# Exploring nanobody substitutions against a MarR family transcriptional regulator

Target, a MarR family transcriptional regulator: MSLSLREVSQLLCQLKVLDQKITKVFEEQVGLSLTRYELLMILKERQPCLQTEIQEHLKIDSGAVTRHLKILEEKQYVTRQRNPENNREVLVHLTEKAQQELQQCTAKQQTVTEIIPSTFTKDDCRQLKELLTKLDQSITTKEV

Starting nanobody, numbered sequentially along the chain: EVQLVESGGGLVQAGGSLRLSCVASGIDLSTNLLAWYRQPPGNERDWVATIYKSLTWYADSVKGRFTVSRDNAKNTLYLQMNSLEPEDTATYYCWDATKQIWGQGTLVTVSS

Predicted complex (target, then binder):
Amino acid sequence: MSLSLREVSQLLCQLKVLDQKITKVFEEQVGLSLTRYELLMILKERQPCLQTEIQEHLKIDSGAVTRHLKILEEKQYVTRQRNPENNREVLVHLTEKAQQELQQCTAKQQTVTEIIPSTFTKDDCRQLKELLTKLDQSITTKEV
Amino acid sequence: EVQLVESGGGLVQAGGSLRLSCVASGIDLSTNLLAWYRQPPGNERDWVATIYKSLTWYADSVKGRFTVSRDNAKNTLYLQMNSLEPEDTATYYCWDATKQIWGQGTLVTVSS
């Protein structure tokens, strides 16, 4: 089944508007942008991390990772340790402050329903995630 | 089967030294990001030291006293602990961050 160009444009507009709405609510309820929350969760699960590993997990460019880490370091959520013998190898840790704040977010089950209301069920989220993954893989794996 | 096994812990007086070993089986440590963590009694695990290739990083609390190293031929990660203080009392764990595998831990007790 193939979509018309108009159907594709409407779908992409819907995704764009939805992304903006959900990430705004996420930031309001969580107190962190979605990208910075994900970055902190990677550290919580995998620390210590090289900055290059964070880039690979988030799938964003190195400049974006550096900018996010600078913001988080200024907020005392992460520490960065450069190696004197190799300035490109930066080790990143989560601070105690950030661990405590992430624990508070994780303990508040009500935060999830304020971002995605329960009328959008867990099964709905699973199905949406499957469809998004399928679409993402189709776009990313272009024929050689 | 993949395992990390720590050894070398024990009771030591303040000012003393210990060398911890972490032997890996089922995985090759040579290019992995490896770390030592410690968990003081009743507390959370704290990062101690990291080694990646020839590069090392240390927590401020152990700089100058602890040295992390790796012997690729023996597939073993080491932590040399000198000038031990009672605050260093903890269970020490090796961590392969690349494979996300913890060891079982080895207890170090530093008496005053």

All structures here, and the binding outcomes drawn from them, are computed rather than measured.

## Leucine 55 to tyrosine and tryptophan 57 to leucine

Problem: Do these CDR2 substitutions make the nanobody a weaker binder?

Solution: Yes, it is predicted to be weaker. Originally, binder Leu55 rests against target Asn83, Asn86 and Glu89, while binder Trp57 covers target Leu50, Gln81, Asn83, Glu89 and Leu91. The variant cannot be placed reliably, and either substitution could be responsible.

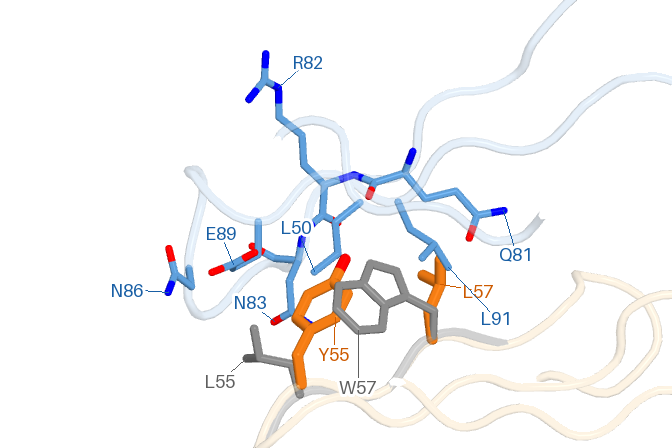
Leucine 55 to tyrosine and tryptophan 57 to leucine on the earlier pose, with old side chains gray, new ones orange and target residues, including Asn83 and Leu91, blue. Only one of the repeated predictions is pictured each time, with dashes for its possible hydrogen bonds; only those that persist from model to model count as bonds in the text.

## Alanine 35 to leucine

Problem: Does this CDR1 variant gain or lose affinity?

Solution: It loses predicted affinity. Binder Ala35 sits against target Pro48, and with leucine no dependable pose emerges, suggesting little room for a larger side chain.

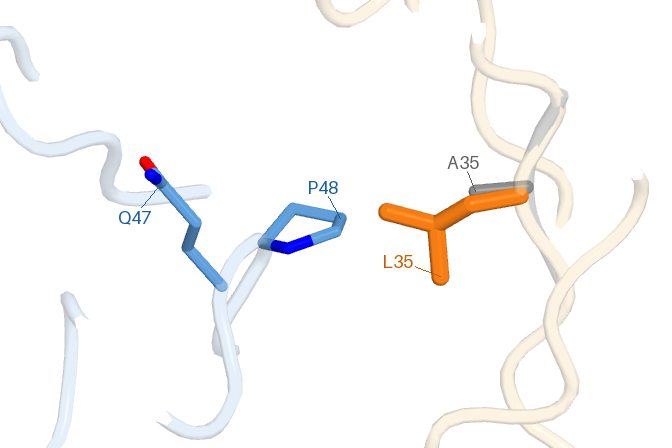
Alanine 35 to leucine on the earlier pose, beside target Gln47 and Pro48.

## Threonine 50 to glutamate and leucine 55 to valine

Problem: Is this CDR2 pair likely to strengthen binding?

Solution: No, it is expected to weaken it, and the pose becomes uncertain. Binder Thr50 touches target Pro48 and Leu91, nonpolar neighbours that may suit a charge poorly, though shortening binder Leu55 could also matter.

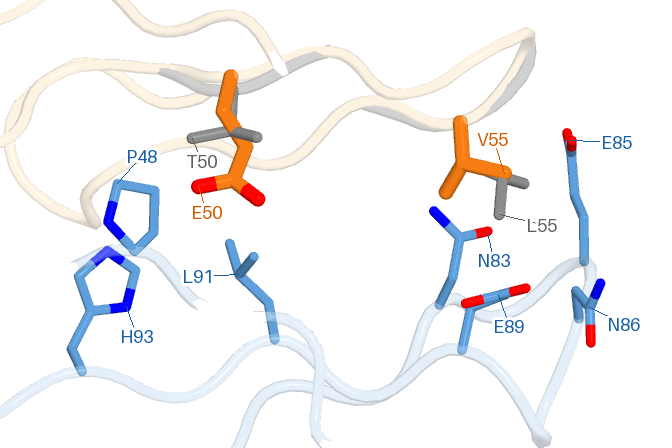
Threonine 50 to glutamate and leucine 55 to valine on the earlier pose, near target Pro48, Asn83 and Leu91.

## Tyrosine 52 to methionine and tryptophan 95 to histidine

Problem: Is this variant predicted to be the better binder?

Solution: No, it is predicted to be comparable, so the starting design stays. In CDR2, methionine preserves tyrosine's contact with target Leu50. In CDR3, histidine loses tryptophan's hydrogen bond to the backbone of target Gln47, which appears dispensable in this combination.

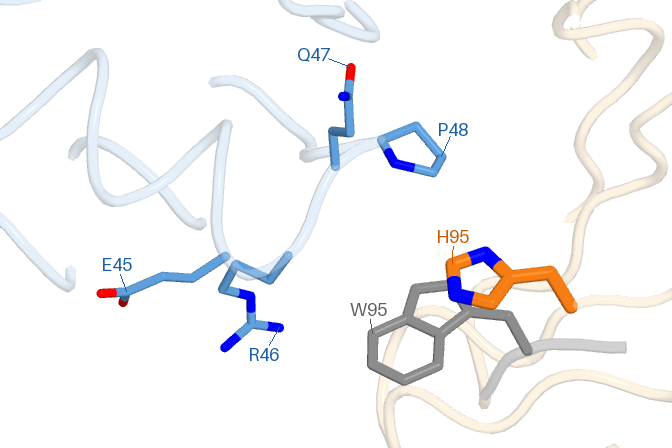
Tryptophan 95 to histidine, near target Gln47 and Pro48.

## Leucine 33 to methionine and alanine 97 to tyrosine

Problem: Does this pair favour or disfavour binding?

Solution: It disfavours modelled binding. Binder Leu33 in CDR1 and Ala97 in CDR3 only graze the target loop around Pro48. Longer side chains might crowd it, but without a trustworthy pose the cause remains unclear.

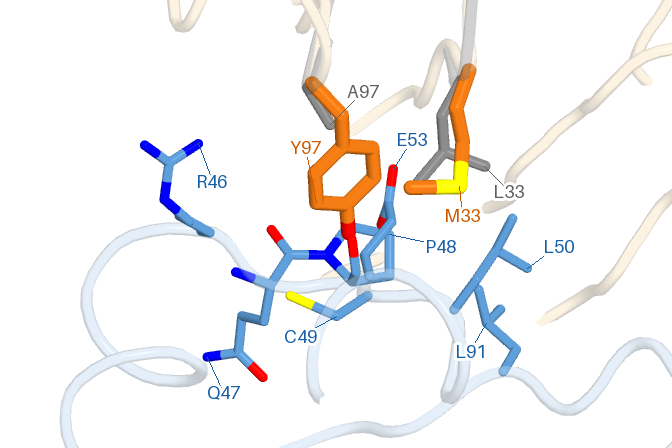
Leucine 33 to methionine and alanine 97 to tyrosine on the earlier pose, around target Pro48.

## Tryptophan 57 to alanine

Problem: Would this CDR2 variant outcompete the starting design?

Solution: Yes, by a large predicted margin, and it becomes the best design so far. Alanine gives up tryptophan's broad packing and its hydrogen bond to the backbone of target Gln81, and the nanobody shifts. Framework Tyr37 and Trp47 now press against target Gln47, and binder Glu44 forms a salt bridge with target Lys44. Despite its many contacts, the bulky ring may have prevented a better overall fit.

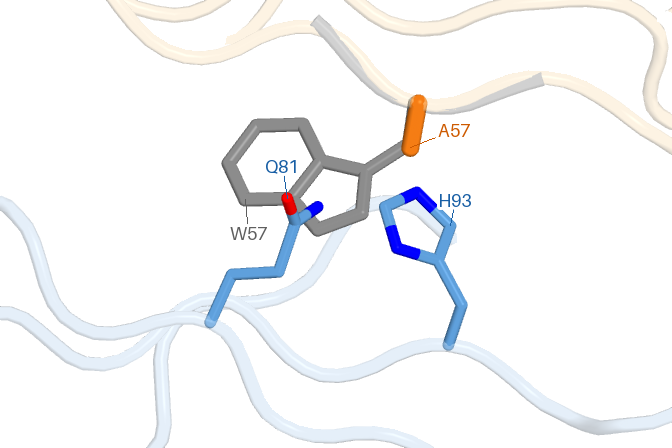
Tryptophan 57 to alanine, with the old binder laid onto the new pose, near target Gln81 and His93.

## Leucine 34 to tryptophan

Problem: Does this CDR1 substitution weaken binding?

Solution: Yes, predicted binding is weaker. Both side chains scarcely reach target Pro48, so the effect is probably indirect. Binder Tyr37 loses its packing on target Gln47, and binder Trp95 its hydrogen bond to the backbone of target Arg46, though these losses need not be the cause.

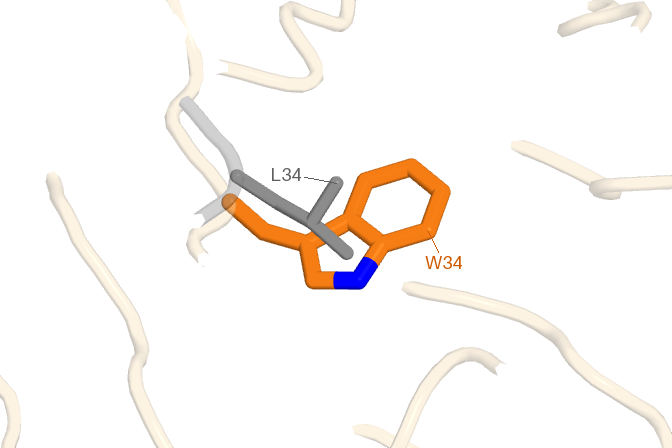
Leucine 34 to tryptophan, with no target residue close enough to draw.

## Leucine 33 to proline and tyrosine 52 to asparagine

Problem: Does this variant gain or lose affinity?

Solution: It loses a great deal of predicted affinity and has no reliable pose. In the best design so far, binder Leu33 touches target Pro48 and Leu50, while binder Tyr52 lies against target Leu50 and hydrogen-bonds to Glu89. Proline may distort the backbone, and asparagine offers little nonpolar surface; either could contribute.

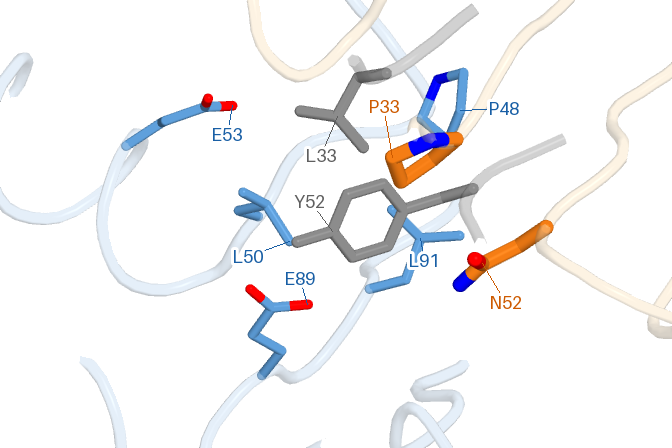
Leucine 33 to proline and tyrosine 52 to asparagine, near target Pro48, Leu50 and Glu89.

## Lysine 53 to tyrosine and glutamine 100 to glutamate

Problem: Is this pair likely to strengthen binding?

Solution: No, it is predicted to be neutral and is not kept. In CDR2, lysine's salt bridge with target Glu89 gives way to tyrosine packing against target Glu85. In CDR3, a hydrogen bond to target Arg46 becomes a salt bridge. The loss and gain may cancel.

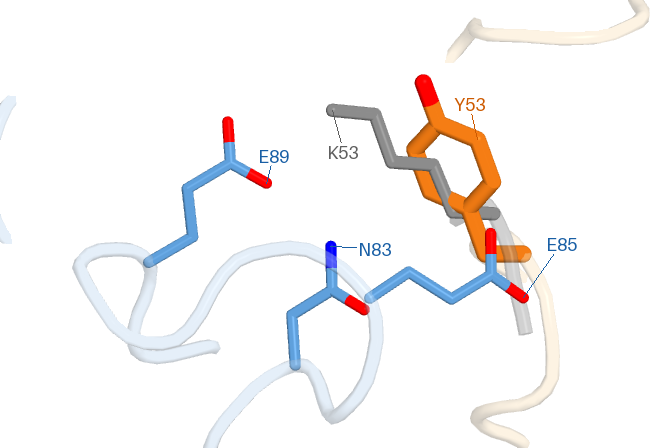
Lysine 53 to tyrosine, near target Glu85 and Glu89.

## Leucine 55 to glutamine and alanine 57 to threonine

Problem: Is this CDR2 variant predicted to bind better?

Solution: No, it is predicted to be far worse, with no convincing placement. Binder Leu55 nestles against target Gln81, Asn83 and Leu91, while binder Ala57 just brushes Gln81 and His93 of the target. Added polarity at 55 or added bulk at 57 could upset this fit.

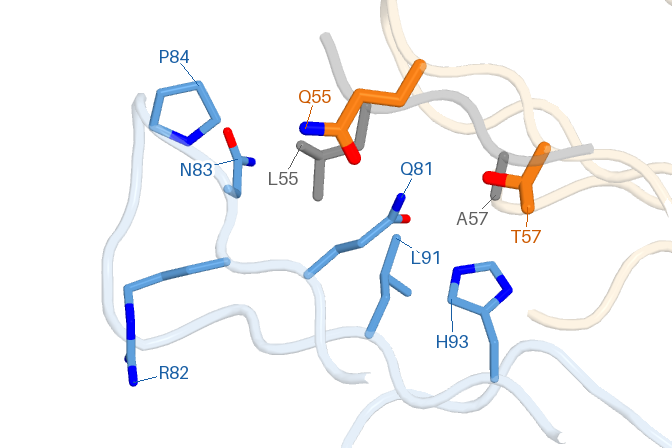
Leucine 55 to glutamine and alanine 57 to threonine, near target Gln81, Leu91 and His93.

## Tyrosine 52 to arginine

Problem: Does this CDR2 substitution favour or disfavour binding?

Solution: It strongly disfavours predicted binding. Arginine could in principle pair with target Glu89, yet no settled pose results. Tyrosine also covers target Leu50, so uncharged packing surface probably matters more here than a complementary charge.

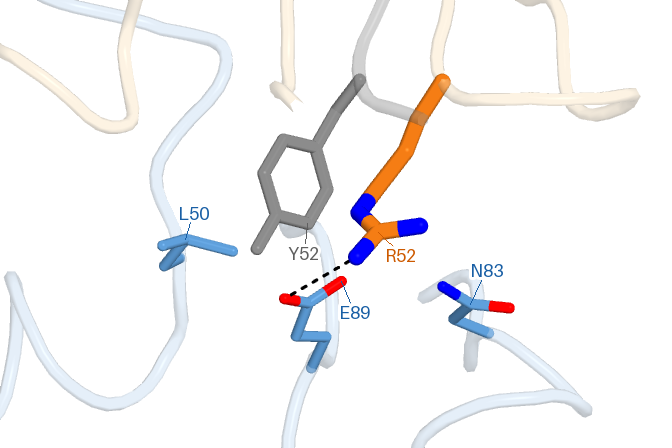
Tyrosine 52 to arginine, near target Leu50 and Glu89.

## Leucine 34 to isoleucine

Problem: Would this CDR1 variant outcompete the best design so far?

Solution: Plausibly not; they are modelled as evenly matched, and leucine stays. Isoleucine makes no consistent target contact. Binder Tyr37 and Trp95 lose the same contacts as with tryptophan at 34, suggesting that the earlier setback owes more to tryptophan's bulk within the nanobody.

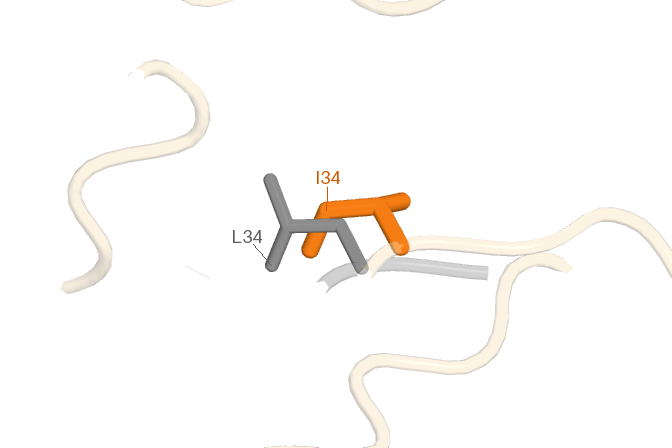
Leucine 34 to isoleucine, with no target residue close enough to draw.

## Threonine 56 to leucine and alanine 97 to lysine

Problem: Do these substitutions make a weaker binder?

Solution: No, a stronger one is predicted, and both are carried forward. In CDR2, position 56 keeps its backbone hydrogen bond to target Gln81. In CDR3, lysine retains alanine's contact with target Pro48, adds hydrogen bonds to the target backbone at Arg46 and Pro48, and forms a salt bridge with target Glu53. These bonds offer a plausible explanation, but neither substitution is tested alone.

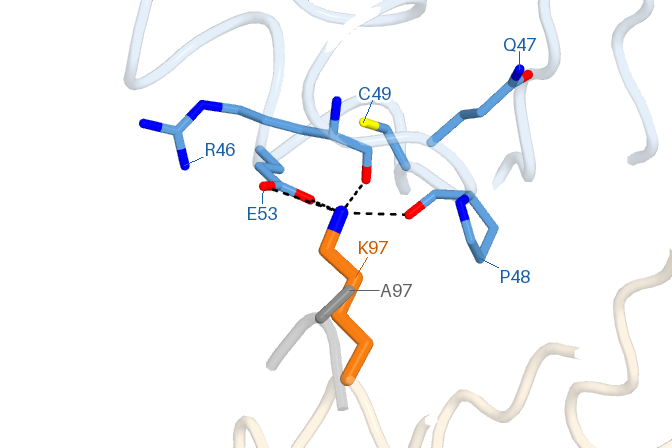
Alanine 97 to lysine, near target Arg46, Pro48 and Glu53.

## Threonine 50 to tyrosine

Problem: Does this CDR2 variant gain or lose affinity?

Solution: Its computed affinity falls sharply. Tyrosine keeps threonine's contacts with target Pro48 and His93 and adds others with Gln81 and Leu91. However, binder Ala35, Tyr52 and Ala57 lose their packing against target Pro48, Leu50 and His93, respectively. The larger ring may prop the surfaces apart.

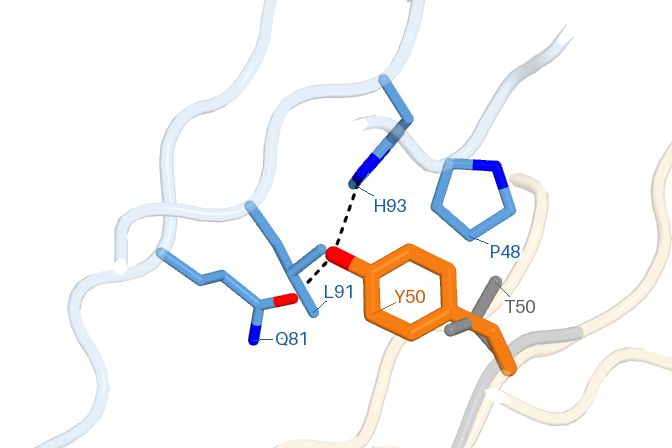
Threonine 50 to tyrosine, among target Pro48, Gln81, Leu91 and His93.

## Leucine 33 to valine

Problem: Is this CDR1 substitution likely to strengthen binding?

Solution: No, it is expected to weaken it greatly. Valine, like leucine, touches target Pro48, although binder Ala35 no longer does. So small a change in contacts does not fully explain the drop.

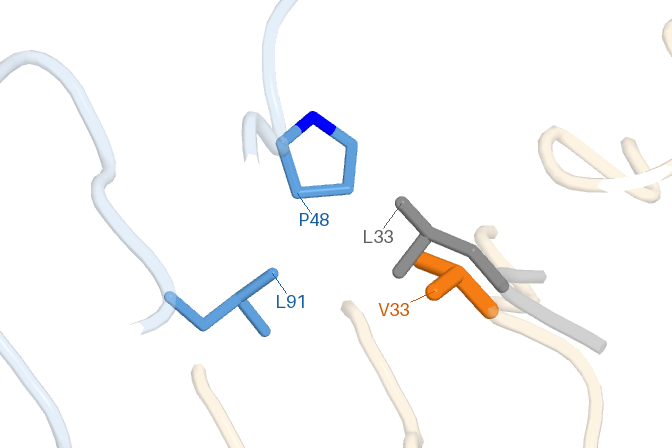
Leucine 33 to valine, near target Pro48 and Leu91.

## Leucine 33 to lysine and leucine 55 to tyrosine

Problem: Is this variant predicted to be the better binder?

Solution: No, it is predicted to be much worse, and its position is unresolved. Binder Leu33 meets target Pro48, while binder Leu55 fits against target Gln81, Arg82, Asn83 and Leu91. A charge at the first site or a large ring at the second may be hard to accommodate.

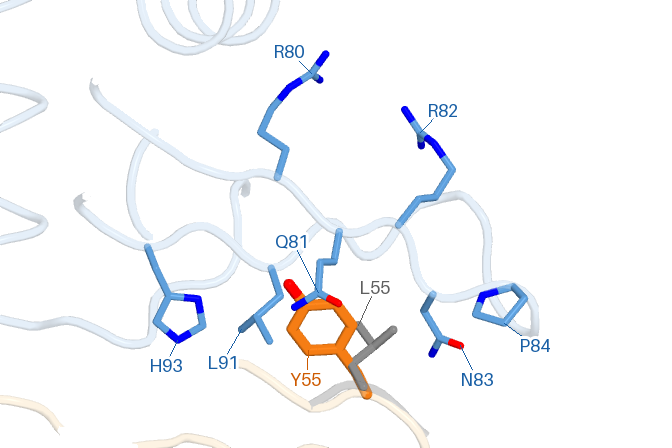
Leucine 55 to tyrosine on the earlier pose, near target Gln81, Asn83 and Leu91.

## Tyrosine 52 to phenylalanine and leucine 56 to arginine

Problem: Does this CDR2 pair favour or disfavour binding?

Solution: It does neither in the prediction and is not kept. Phenylalanine still lies against target Leu50 and Glu89, suggesting that tyrosine's hydrogen bond is dispensable. Binder position 56 bonds to target Gln81 through its backbone, which may explain why arginine is tolerated.

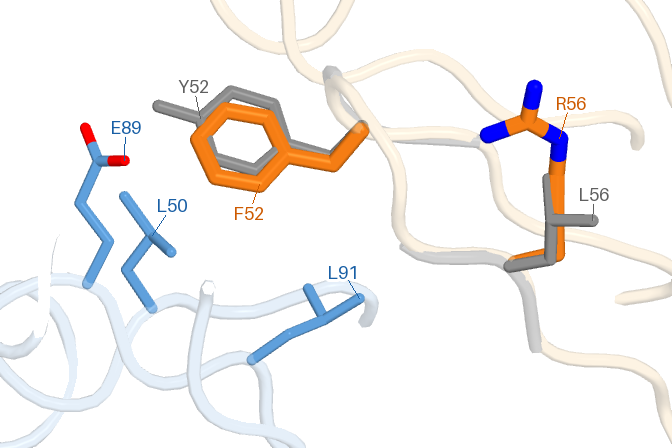
Tyrosine 52 to phenylalanine and leucine 56 to arginine, with target Leu50, Glu89 and Leu91.

## The resulting design and what the target favours

The best design overall carries tryptophan 57 to alanine, threonine 56 to leucine and alanine 97 to lysine. It is predicted to bind far better than the starting nanobody, with moderate confidence in its interface.

Final sequence: EVQLVESGGGLVQAGGSLRLSCVASGIDLSTNLLAWYRQPPGNERDWVATIYKSLLAYADSVKGRFTVSRDNAKNTLYLQMNSLEPEDTATYYCWDKTKQIWGQGTLVTVSS

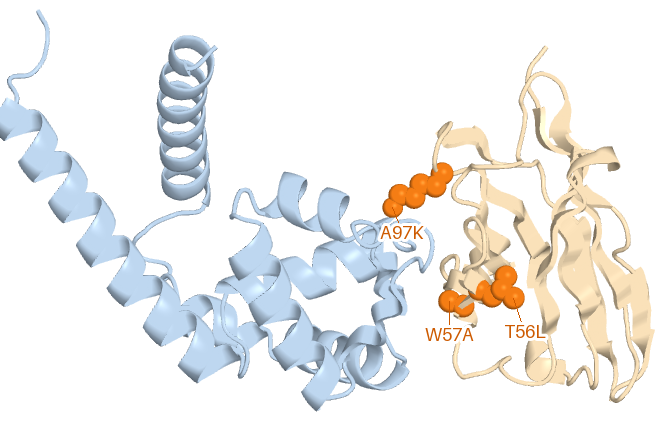
The final complex, with the target pale blue, the binder pale orange and the substituted side chains as orange spheres.

The predictions favour a close fit around target Pro48, supplied by binder Leu33, Trp95 and the small Ala35 and Thr50. Lysine at binder position 97 suits that loop's backbone and target Glu53, though its benefit is seen only alongside binder Leu56. Framework Tyr37 and Trp47 meet target Gln47, and binder Glu44 pairs with target Lys44.

In CDR2, the predictions favour a sizeable uncharged side chain at 52 against target Leu50 and, most clearly, a small alanine at 57. Leucine is the safest choice at 55, although it is never replaced alone, while 56 appears more permissive. They argue against extra bulk at binder positions 34, 35 and 50, arginine at 52, and shortening Leu33 to valine.